The target is the DUF1059 domain-containing protein of Imtechella halotolerans.

Target sequence: MGETKKPNIMGKMLLCRDLGFDCDGIIHAKTENEIIRIASEHAAEIHEVEELTSTMIAKIKSAIREEG

Starting nanobody, numbered sequentially along the chain: DVQLVESGGGLVNPGGSLRLSCAASGRTDGIKSMGWFRQAPGKEREFVVAITKEGGTLDAVSLEGRFTISRDNAKNTVYLQINSLRPEDTAVYYCASRRRNPGGSLTSPSGYDYWGQGTLVTVSS

Computed backbone of the complex, before any changes:
């Protein structure tokens, strides 16, 4: 008998390392905007990034994974 | 201002679980985020997890998902569920709150305004 997987598409996650940072952080949130907001605070204060560029925002969006 | 009281610490066997609580009282209306830190003997205070007012979380990948934060807004309380406990998890666990973005990181003790007195978790070796 094969395994049955329940999809869970309500949550999203982001690994800091997927952005190229050398850090151990993982972010979980329901929305992409909340992921971006948390990532922005984390990056600005830990990785000395003054503001997110459009390139970084696109990178964050492409690295977000659905949880499930 | 804000008072934070942790509870739920104790002695547990390896592989066991604990649920820690942190009750916030006082001027809690300005709290934007709450988090858990831990400090083992002879080590610096280490970030475990944080939760925002909207429910988003930030945690450490090295903790392998064993630490789950949740909140009960009606009680102004956050919880830390710790599973698959290991001897290296032995530490005093501290709850902290953060009012606004005060210029410190969510993962740094300097990013938090108020702290509890801590609750001891001991995992037998």
């Amino acid at each position: 008998m094969g395994e049955t997987k329940k999809p869970n598409i309500m949550g999203k996650m982001l690994l800091c390392r997927d952005l190229g940072f050398d850090c151990d952080g993982i972010i979980h949130a329901k929305t992409e905007n909340e992921i971006i907001r948390i990532a922005s605070e984390h990056a600005a204060e830990i990785h000395e990034v003054e503001e997110l560029t459009s390139t970084m925002i696109a990178k964050i969006k492409s690295a977000i994974r659905e949880e499930g | 201002d804000v008072q934070l009281v942790e509870s739920g610490g104790g002695l547990v066997n390896p592989g066991g679980s604990l649920r820690l609580s942190c009750a916030a009282s006082g001027r809690t209306d300005g709290i934007k985020s709450m988090g858990w830190f831990r400090q083992a003997p002879g080590k610096e205070r280490e970030f475990v997890v944080a939760i925002t007012k909207e429910g988003g979380t930030l945690d450490a990948v090295s903790l392998e998902g064993r630490f789950t934060i949740s909140r009960d807004n009606a009680k102004n309380t956050v919880y830390l569920q710790i599973n698959s406990l290991r001897p290296e998890d032995t530490a005093v666990y501290y709850c902290a709150s953060r009012r606004r973005n005060p210029g410190g990181s969510l993962t740094s003790p300097s990013g938090y305004d108020y702290w509890g007195q801590g609750t001891l978790v001991t995992v037998s070796s």

Nothing here is measured: all structures and effects on binding are a model's predictions.

## Variant 1: G56S

Problem. Would G56S, in the binder's CDR2, be expected to outcompete the starting design?

Solution. Plausibly not; they look evenly matched. The model cannot place the nanobody reliably with either glycine or the small, polar serine. The starting design remains the running best.

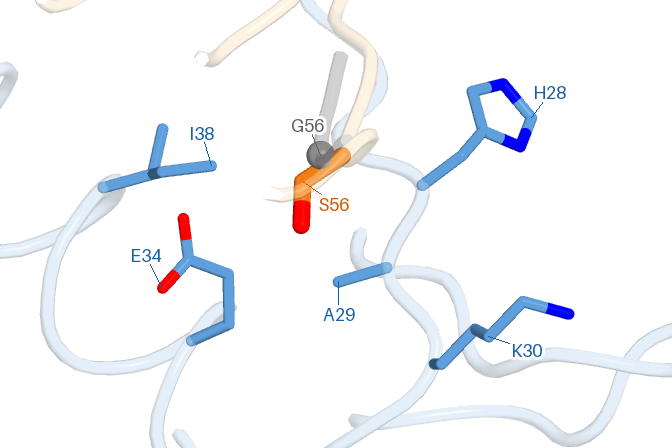
G56S near target His28, Glu34 and Ile38, with the old side chain gray, the new one orange and target residues blue. Dashes in these pictures mark polar contacts in a single prediction; some don't hold up in repeat predictions, and the text doesn't count them.

## Variant 2: G56Y

Problem. Is G56Y predicted to outperform the running best at binding?

Solution. No, it underperforms. An aromatic ring may be harder to accommodate here than glycine or serine, but the docking is too uncertain to tell. Gly56 stays.

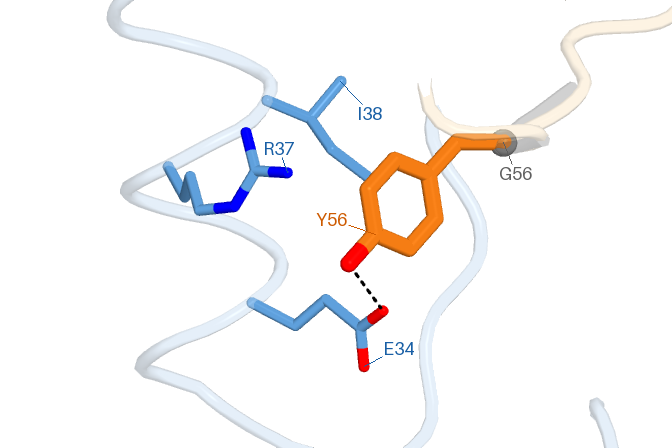
G56Y with target Glu34, Arg37 and Ile38, the old binder overlaid on the new pose.

## Variant 3: T57K

Problem. Is T57K, also in CDR2, likely to make the binder stickier toward the target?

Solution. No, predicted binding is about unchanged. Lysine adds length and positive charge, yet the binder still has no dependable placement. Thr57 stays.

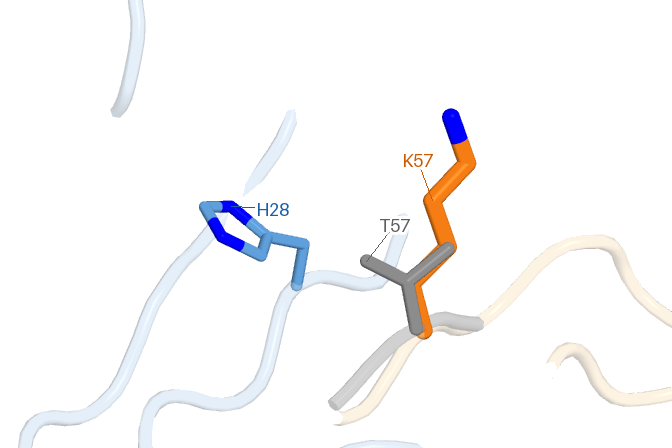
T57K beside target His28.

## Variant 4: E54D and P102R

Problem. Does predicted binding get worse or better with E54D in CDR2 and P102R in CDR3?

Solution. Most likely neither. One mutation shortens an acid and the other trades rigid proline for a flexible, positive side chain. The pose remains unsettled, and neither is kept.

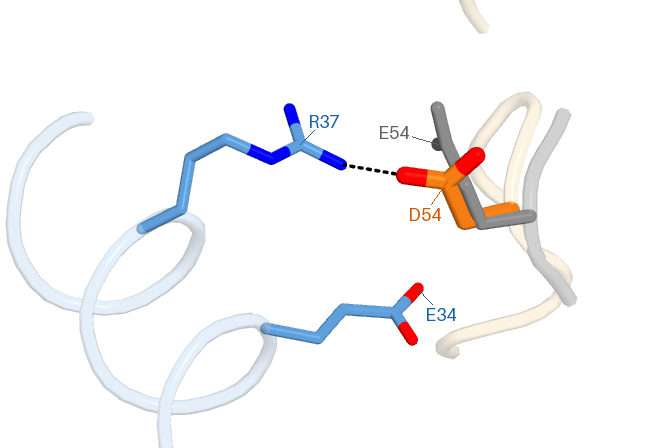
E54D with target Glu34 and Arg37.

## Variant 5: G104L

Problem. Would G104L, in CDR3, be expected to outcompete the running best?

Solution. Plausibly not; the two look level. Where glycine has no reliable contact, Leu104 hydrogen-bonds to target Glu45. That bond uses the binder's backbone, so it shows no need for a leucine side chain. Gly104 stays.

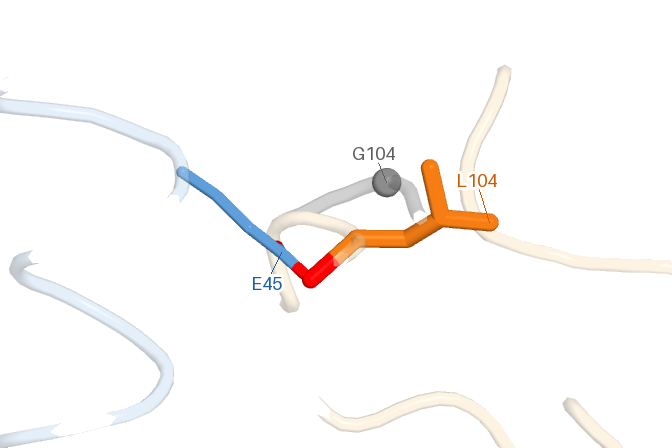
G104L beside target Glu45.

## Variant 6: L58P

Problem. Does L58P, in CDR2, outperform the running best in predicted binding?

Solution. No, it underperforms. Proline restricts the backbone and offers less hydrophobic reach than leucine. Either could matter, but neither design docks convincingly enough to show a cause. The mutation is dropped.

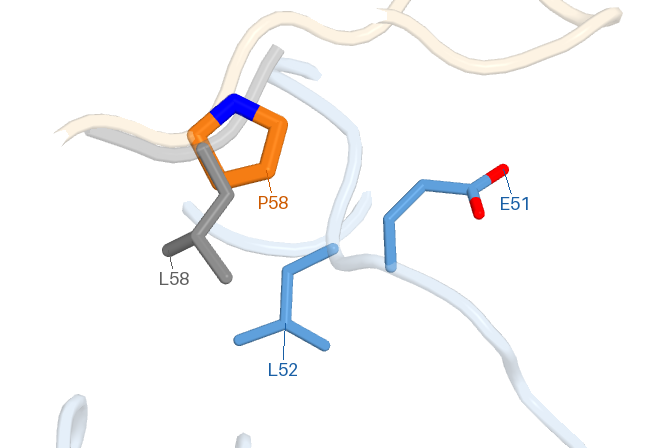
L58P with target Glu51 and Leu52, the old binder overlaid on the new pose.

## Variant 7: T57N and L106R

Problem. Are T57N in CDR2 and L106R in CDR3 likely to make the binder stickier?

Solution. No, it is predicted to be less sticky. Both mutations make the loops more polar, but there is no trustworthy pose to explain the loss or assign it to either. Both are discarded.

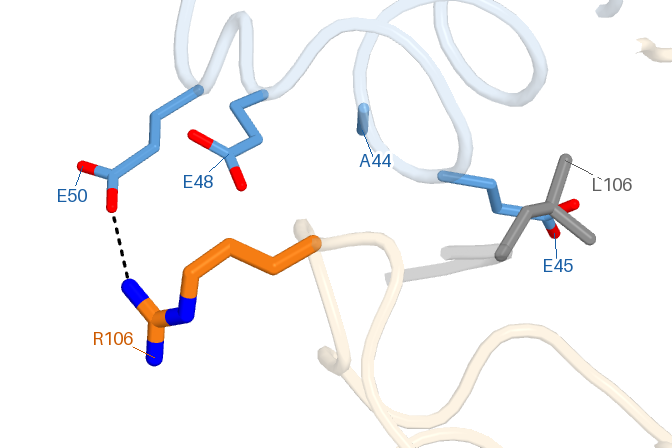
L106R with target Glu45, Glu48 and Glu50, the old binder overlaid on the new pose.

## Variant 8: D59G

Problem. Is binding expected to get worse or better with D59G in CDR2?

Solution. Much better, most likely. With Asp59 the binder has no settled position; with Gly59 it docks, and the glycine forms a backbone-to-backbone hydrogen bond with Ile26 in a target strand.

Such pairing needs the two chains to approach closely. Removing the side chain plausibly makes room, and also takes a negative charge away from a target rich in acids. D59G becomes the running best.

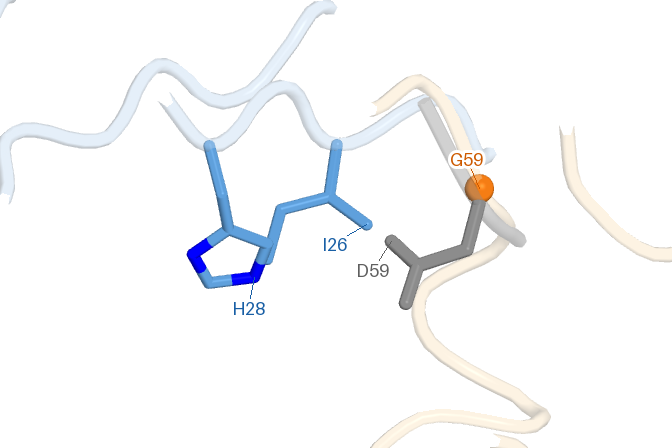
D59G with target Ile26 and His28.

## Variant 9: L58V

Problem. Would L58V be expected to outcompete the new running best?

Solution. No, plausibly it would lose. Binder Leu58 rests against target Ile27 on the strand and His42 on a helix, whereas Val58 reaches only Ile27. Binder Glu64 also loses touch with target His28, and binder Ser105 with target Ile46. Valine seems too short to span strand and helix, and is not kept.

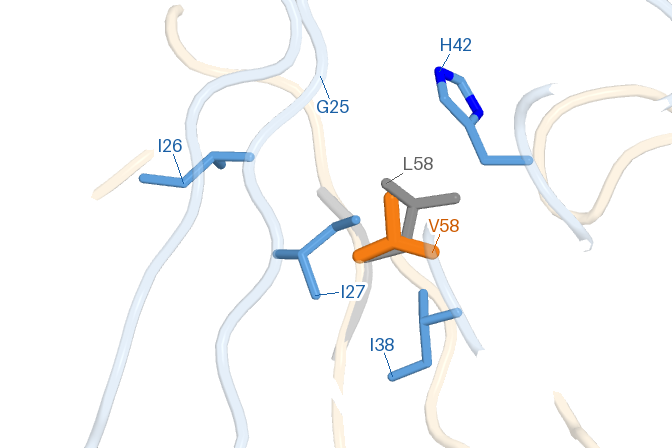
L58V with target Ile27, Ile38 and His42.

## Variant 10: T57L

Problem. Is T57L predicted to outperform the running best at binding?

Solution. No, it underperforms. Like threonine, Leu57 pairs its backbone with target His28, and it adds side-chain contact with that residue. However, the backbone hydrogen bond from binder Gly56 to target Glu34 disappears, as do the contacts of binder Glu64 and Ser105 with target His28 and Ile46. The local gain appears to unsettle the wider fit, so Thr57 stays.

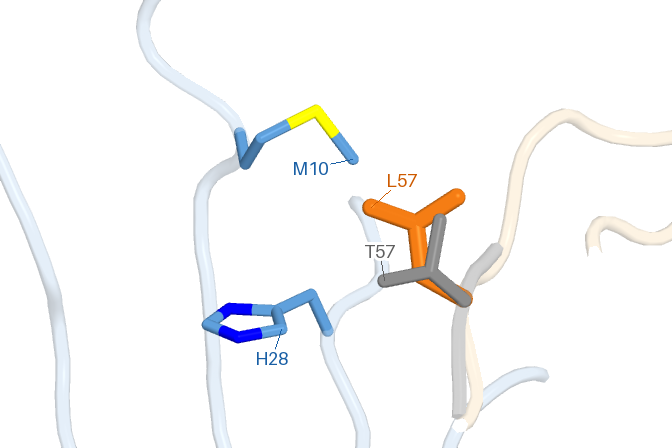
T57L with target Met10 and His28.

## Variant 11: L58M

Problem. Is L58M likely to make the binder stickier toward the target?

Solution. Yes, it is predicted to be stickier. Met58 keeps leucine's contacts with target Ile27 and His42 and extends to Gly25. In CDR3, binder Ser105 now lies against target His42 and hydrogen-bonds to it, although binder Glu64 slips off target His28.

A long, flexible hydrophobic chain probably fills the space between strand and helix better, which also fits the losses with valine and proline. L58M joins D59G in the running best.

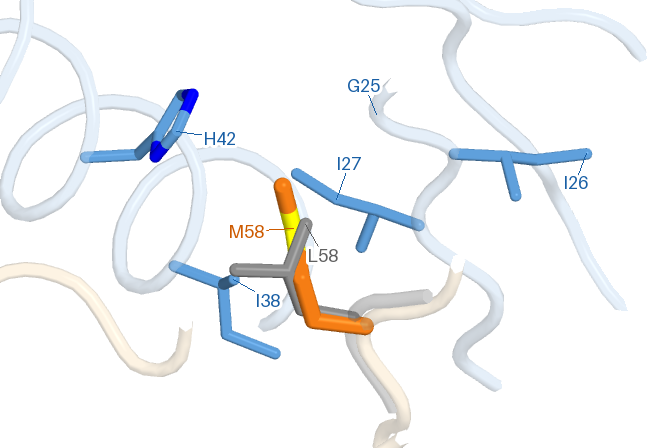
L58M with target Gly25, Ile27 and His42.

## Variant 12: G103R

Problem. Does predicted binding get worse or better with G103R in CDR3?

Solution. Worse, most likely. Gly103 has no lasting target contact in the running best, and Arg103 only grazes target Glu45, with no salt bridge. Meanwhile binder Ser105 loses both its hydrogen bond and its packing with target His42. The large side chain may shift the loop while gaining little from its charge. Gly103 stays.

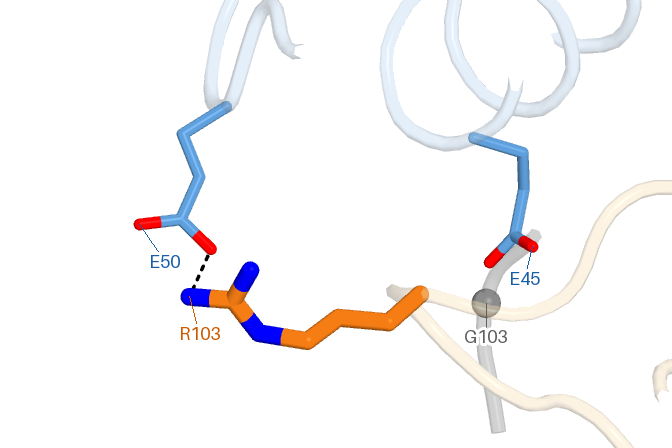
G103R with target Glu45 and Glu50, the old binder overlaid on the new pose.

## Variant 13: S33A and S110R

Problem. Would S33A in CDR1 with S110R in CDR3 be expected to outcompete the running best?

Solution. Yes, plausibly it would. Binder position 33 has no consistent target contact as serine or alanine, and Arg110 merely brushes target Glu45, as serine does. The gains lie elsewhere: binder Met58 now meets target Ile38, and the backbones of binder Gly103 and Gly104 hydrogen-bond to target Glu41.

Alanine might adjust the loops' seating, or arginine might favor the acidic helix from a distance, but neither mutation is tested alone. Both enter the running best.

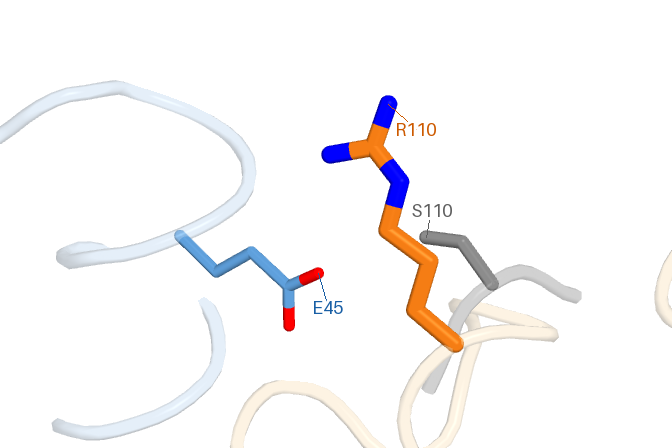
S110R beside target Glu45.

## Variant 14: T57R and L106I

Problem. Does T57R with L106I outperform the running best in predicted binding?

Solution. No, it underperforms badly. Arg57 retains the backbone bond to target His28 and adds packing against it. Binder Leu106 leans on target Ile38, but Ile106, which branches nearer the backbone, holds no steady contact. The bonds from binder Gly103 and Gly104 to target Glu41 also vanish. CDR3 seems to loosen, though either mutation could be responsible. Neither is kept.

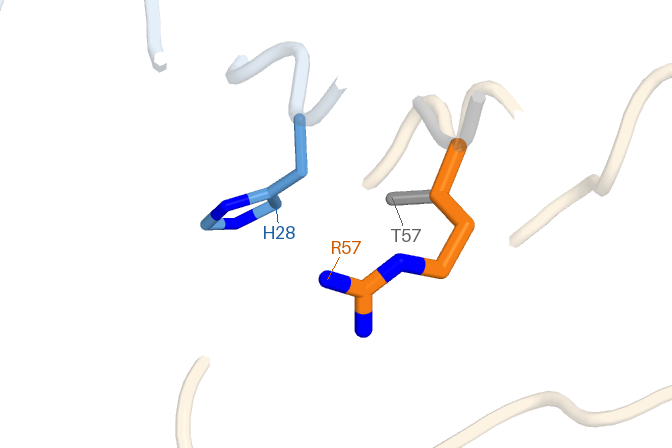
T57R beside target His28.

## Variant 15: L106N

Problem. Is L106N likely to make the binder stickier toward the target?

Solution. No, it is predicted to be less sticky. Asn106 trades leucine's hydrophobic contact with target Ile38 for a hydrogen bond to that residue's backbone. It also bonds backbone to backbone with target Glu41 and nestles against Glu41 and His42, while binder Met58 touches target Gly25 again.

Yet binder Gly103 and Gly104 lose their bonds to target Glu41, and binder Ser105 its bond to His42. Leucine probably seats the loop so that its neighbors can make those bonds, and it stays.

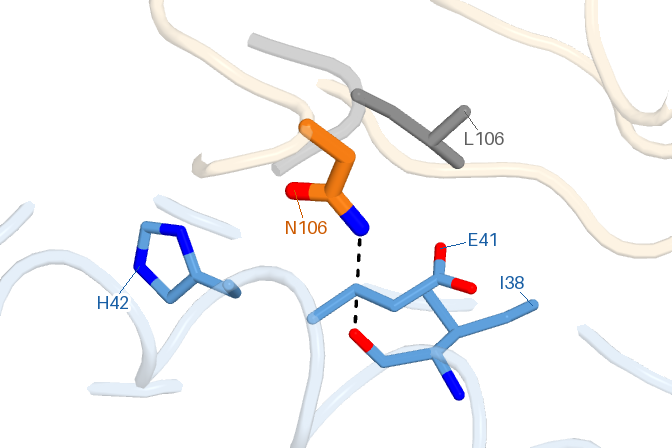
L106N with target Ile38, Glu41 and His42.

## Variant 16: G59R

Problem. Is binding expected to get worse or better with G59R?

Solution. Much worse, most likely. Arg59 preserves the backbone bond to target Ile26 and adds a hydrogen bond to His28. However, binder Thr52 and Met58 come away from target Ile38, and binder Glu64 from Ile26. Since aspartate and arginine both fare far worse than glycine, bulk is a likelier obstacle than the sign of the charge. Gly59 stays.

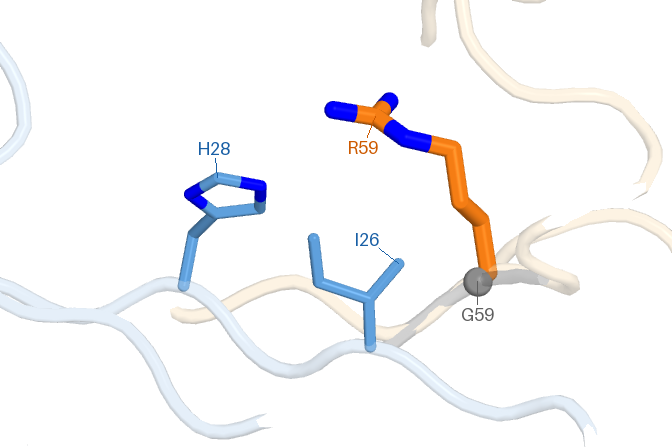
G59R with target Ile26 and His28.

## Variant 17: G103D

Problem. Would G103D be expected to outcompete the running best?

Solution. Plausibly not; they look evenly matched. Glycine's backbone bond to target Glu41 gives way to an aspartate sitting near that same acid. Like charges should repel, so the contacts do not explain the tie. This position may tolerate a short side chain better than arginine, but Gly103 stays.

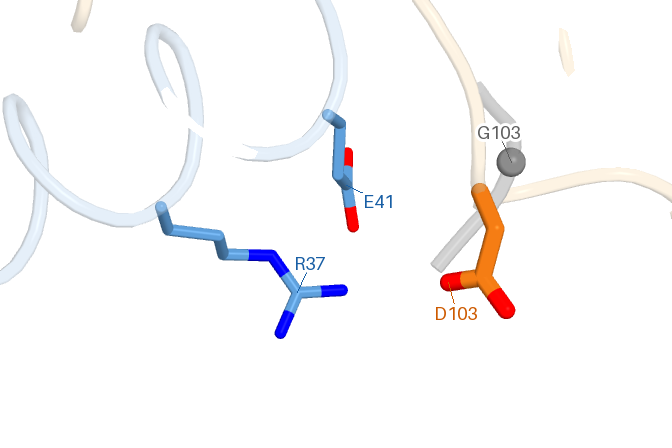
G103D with target Arg37 and Glu41.

## Variant 18: E54H and T57L

Problem. Is E54H with T57L predicted to outperform the running best at binding?

Solution. No, it underperforms by a wide margin. Binder Glu54 sits near the like-charged target Glu34, and His54 replaces that pairing with packing. Leu57 again keeps the backbone bond to target His28 and presses against it, while binder Gly104 loses its bond to target Glu41. T57L alone loses in an earlier design, but its share here cannot be separated from that of E54H. Both are dropped.

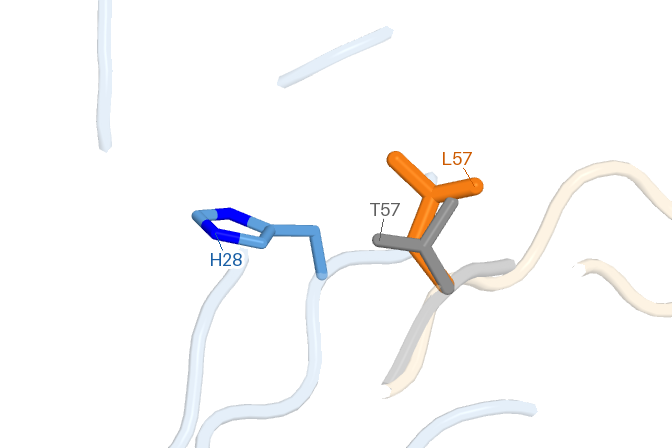
T57L beside target His28.

## The resulting design

The best design overall is variant 13, carrying S33A, L58M, D59G and S110R. It is predicted to bind far better than the start, with a confidently modelled interface.

Final sequence: DVQLVESGGGLVNPGGSLRLSCAASGRTDGIKAMGWFRQAPGKEREFVVAITKEGGTMGAVSLEGRFTISRDNAKNTVYLQINSLRPEDTAVYYCASRRRNPGGSLTSPRGYDYWGQGTLVTVSS

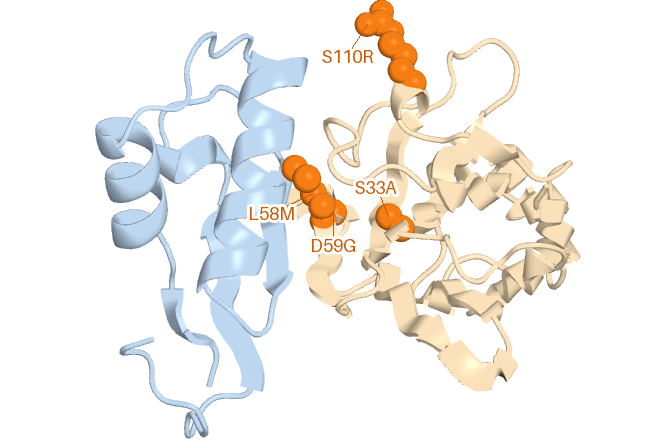
The whole final complex, with the target pale blue, the binder pale orange and side chains that differ from the start as orange spheres.

## What the target wants

The predictions favor a binder that pairs with the target's strand while gripping the neighboring helix. On the strand, the backbones of binder Thr57 and Gly59 bond to target His28 and Ile26. Framework Val61 and Ser62 continue the pairing at target Asp24, and framework Glu64 contacts Ile26 and His28. Position 59 does best with no side chain, and no replacement tried improves on Thr57.

Between strand and helix, the predictions favor a long, flexible hydrophobic residue at binder position 58, where methionine touches target Ile27, Ile38 and His42. Binder Leu106 and Thr52 also cover Ile38, and leucine is the preferred residue at 106.

Along the helix, small residues and backbone hydrogen bonds do much of the work. Binder Thr52 and Gly56 bond to target Glu34, Gly103 and Gly104 to Glu41, Ser105 to His42 and Glu45, and Ser108 to Glu45. Ala33 and Arg110 are favored as a pair, apparently acting indirectly.

The predictions disfavor charged side chains at binder position 59, valine or proline at 58, leucine at 57, tyrosine at 56, asparagine at 106 and arginine at 103. Above all, they caution against gaining a local contact at the cost of those that hold the rest of CDR2 and CDR3 against the target.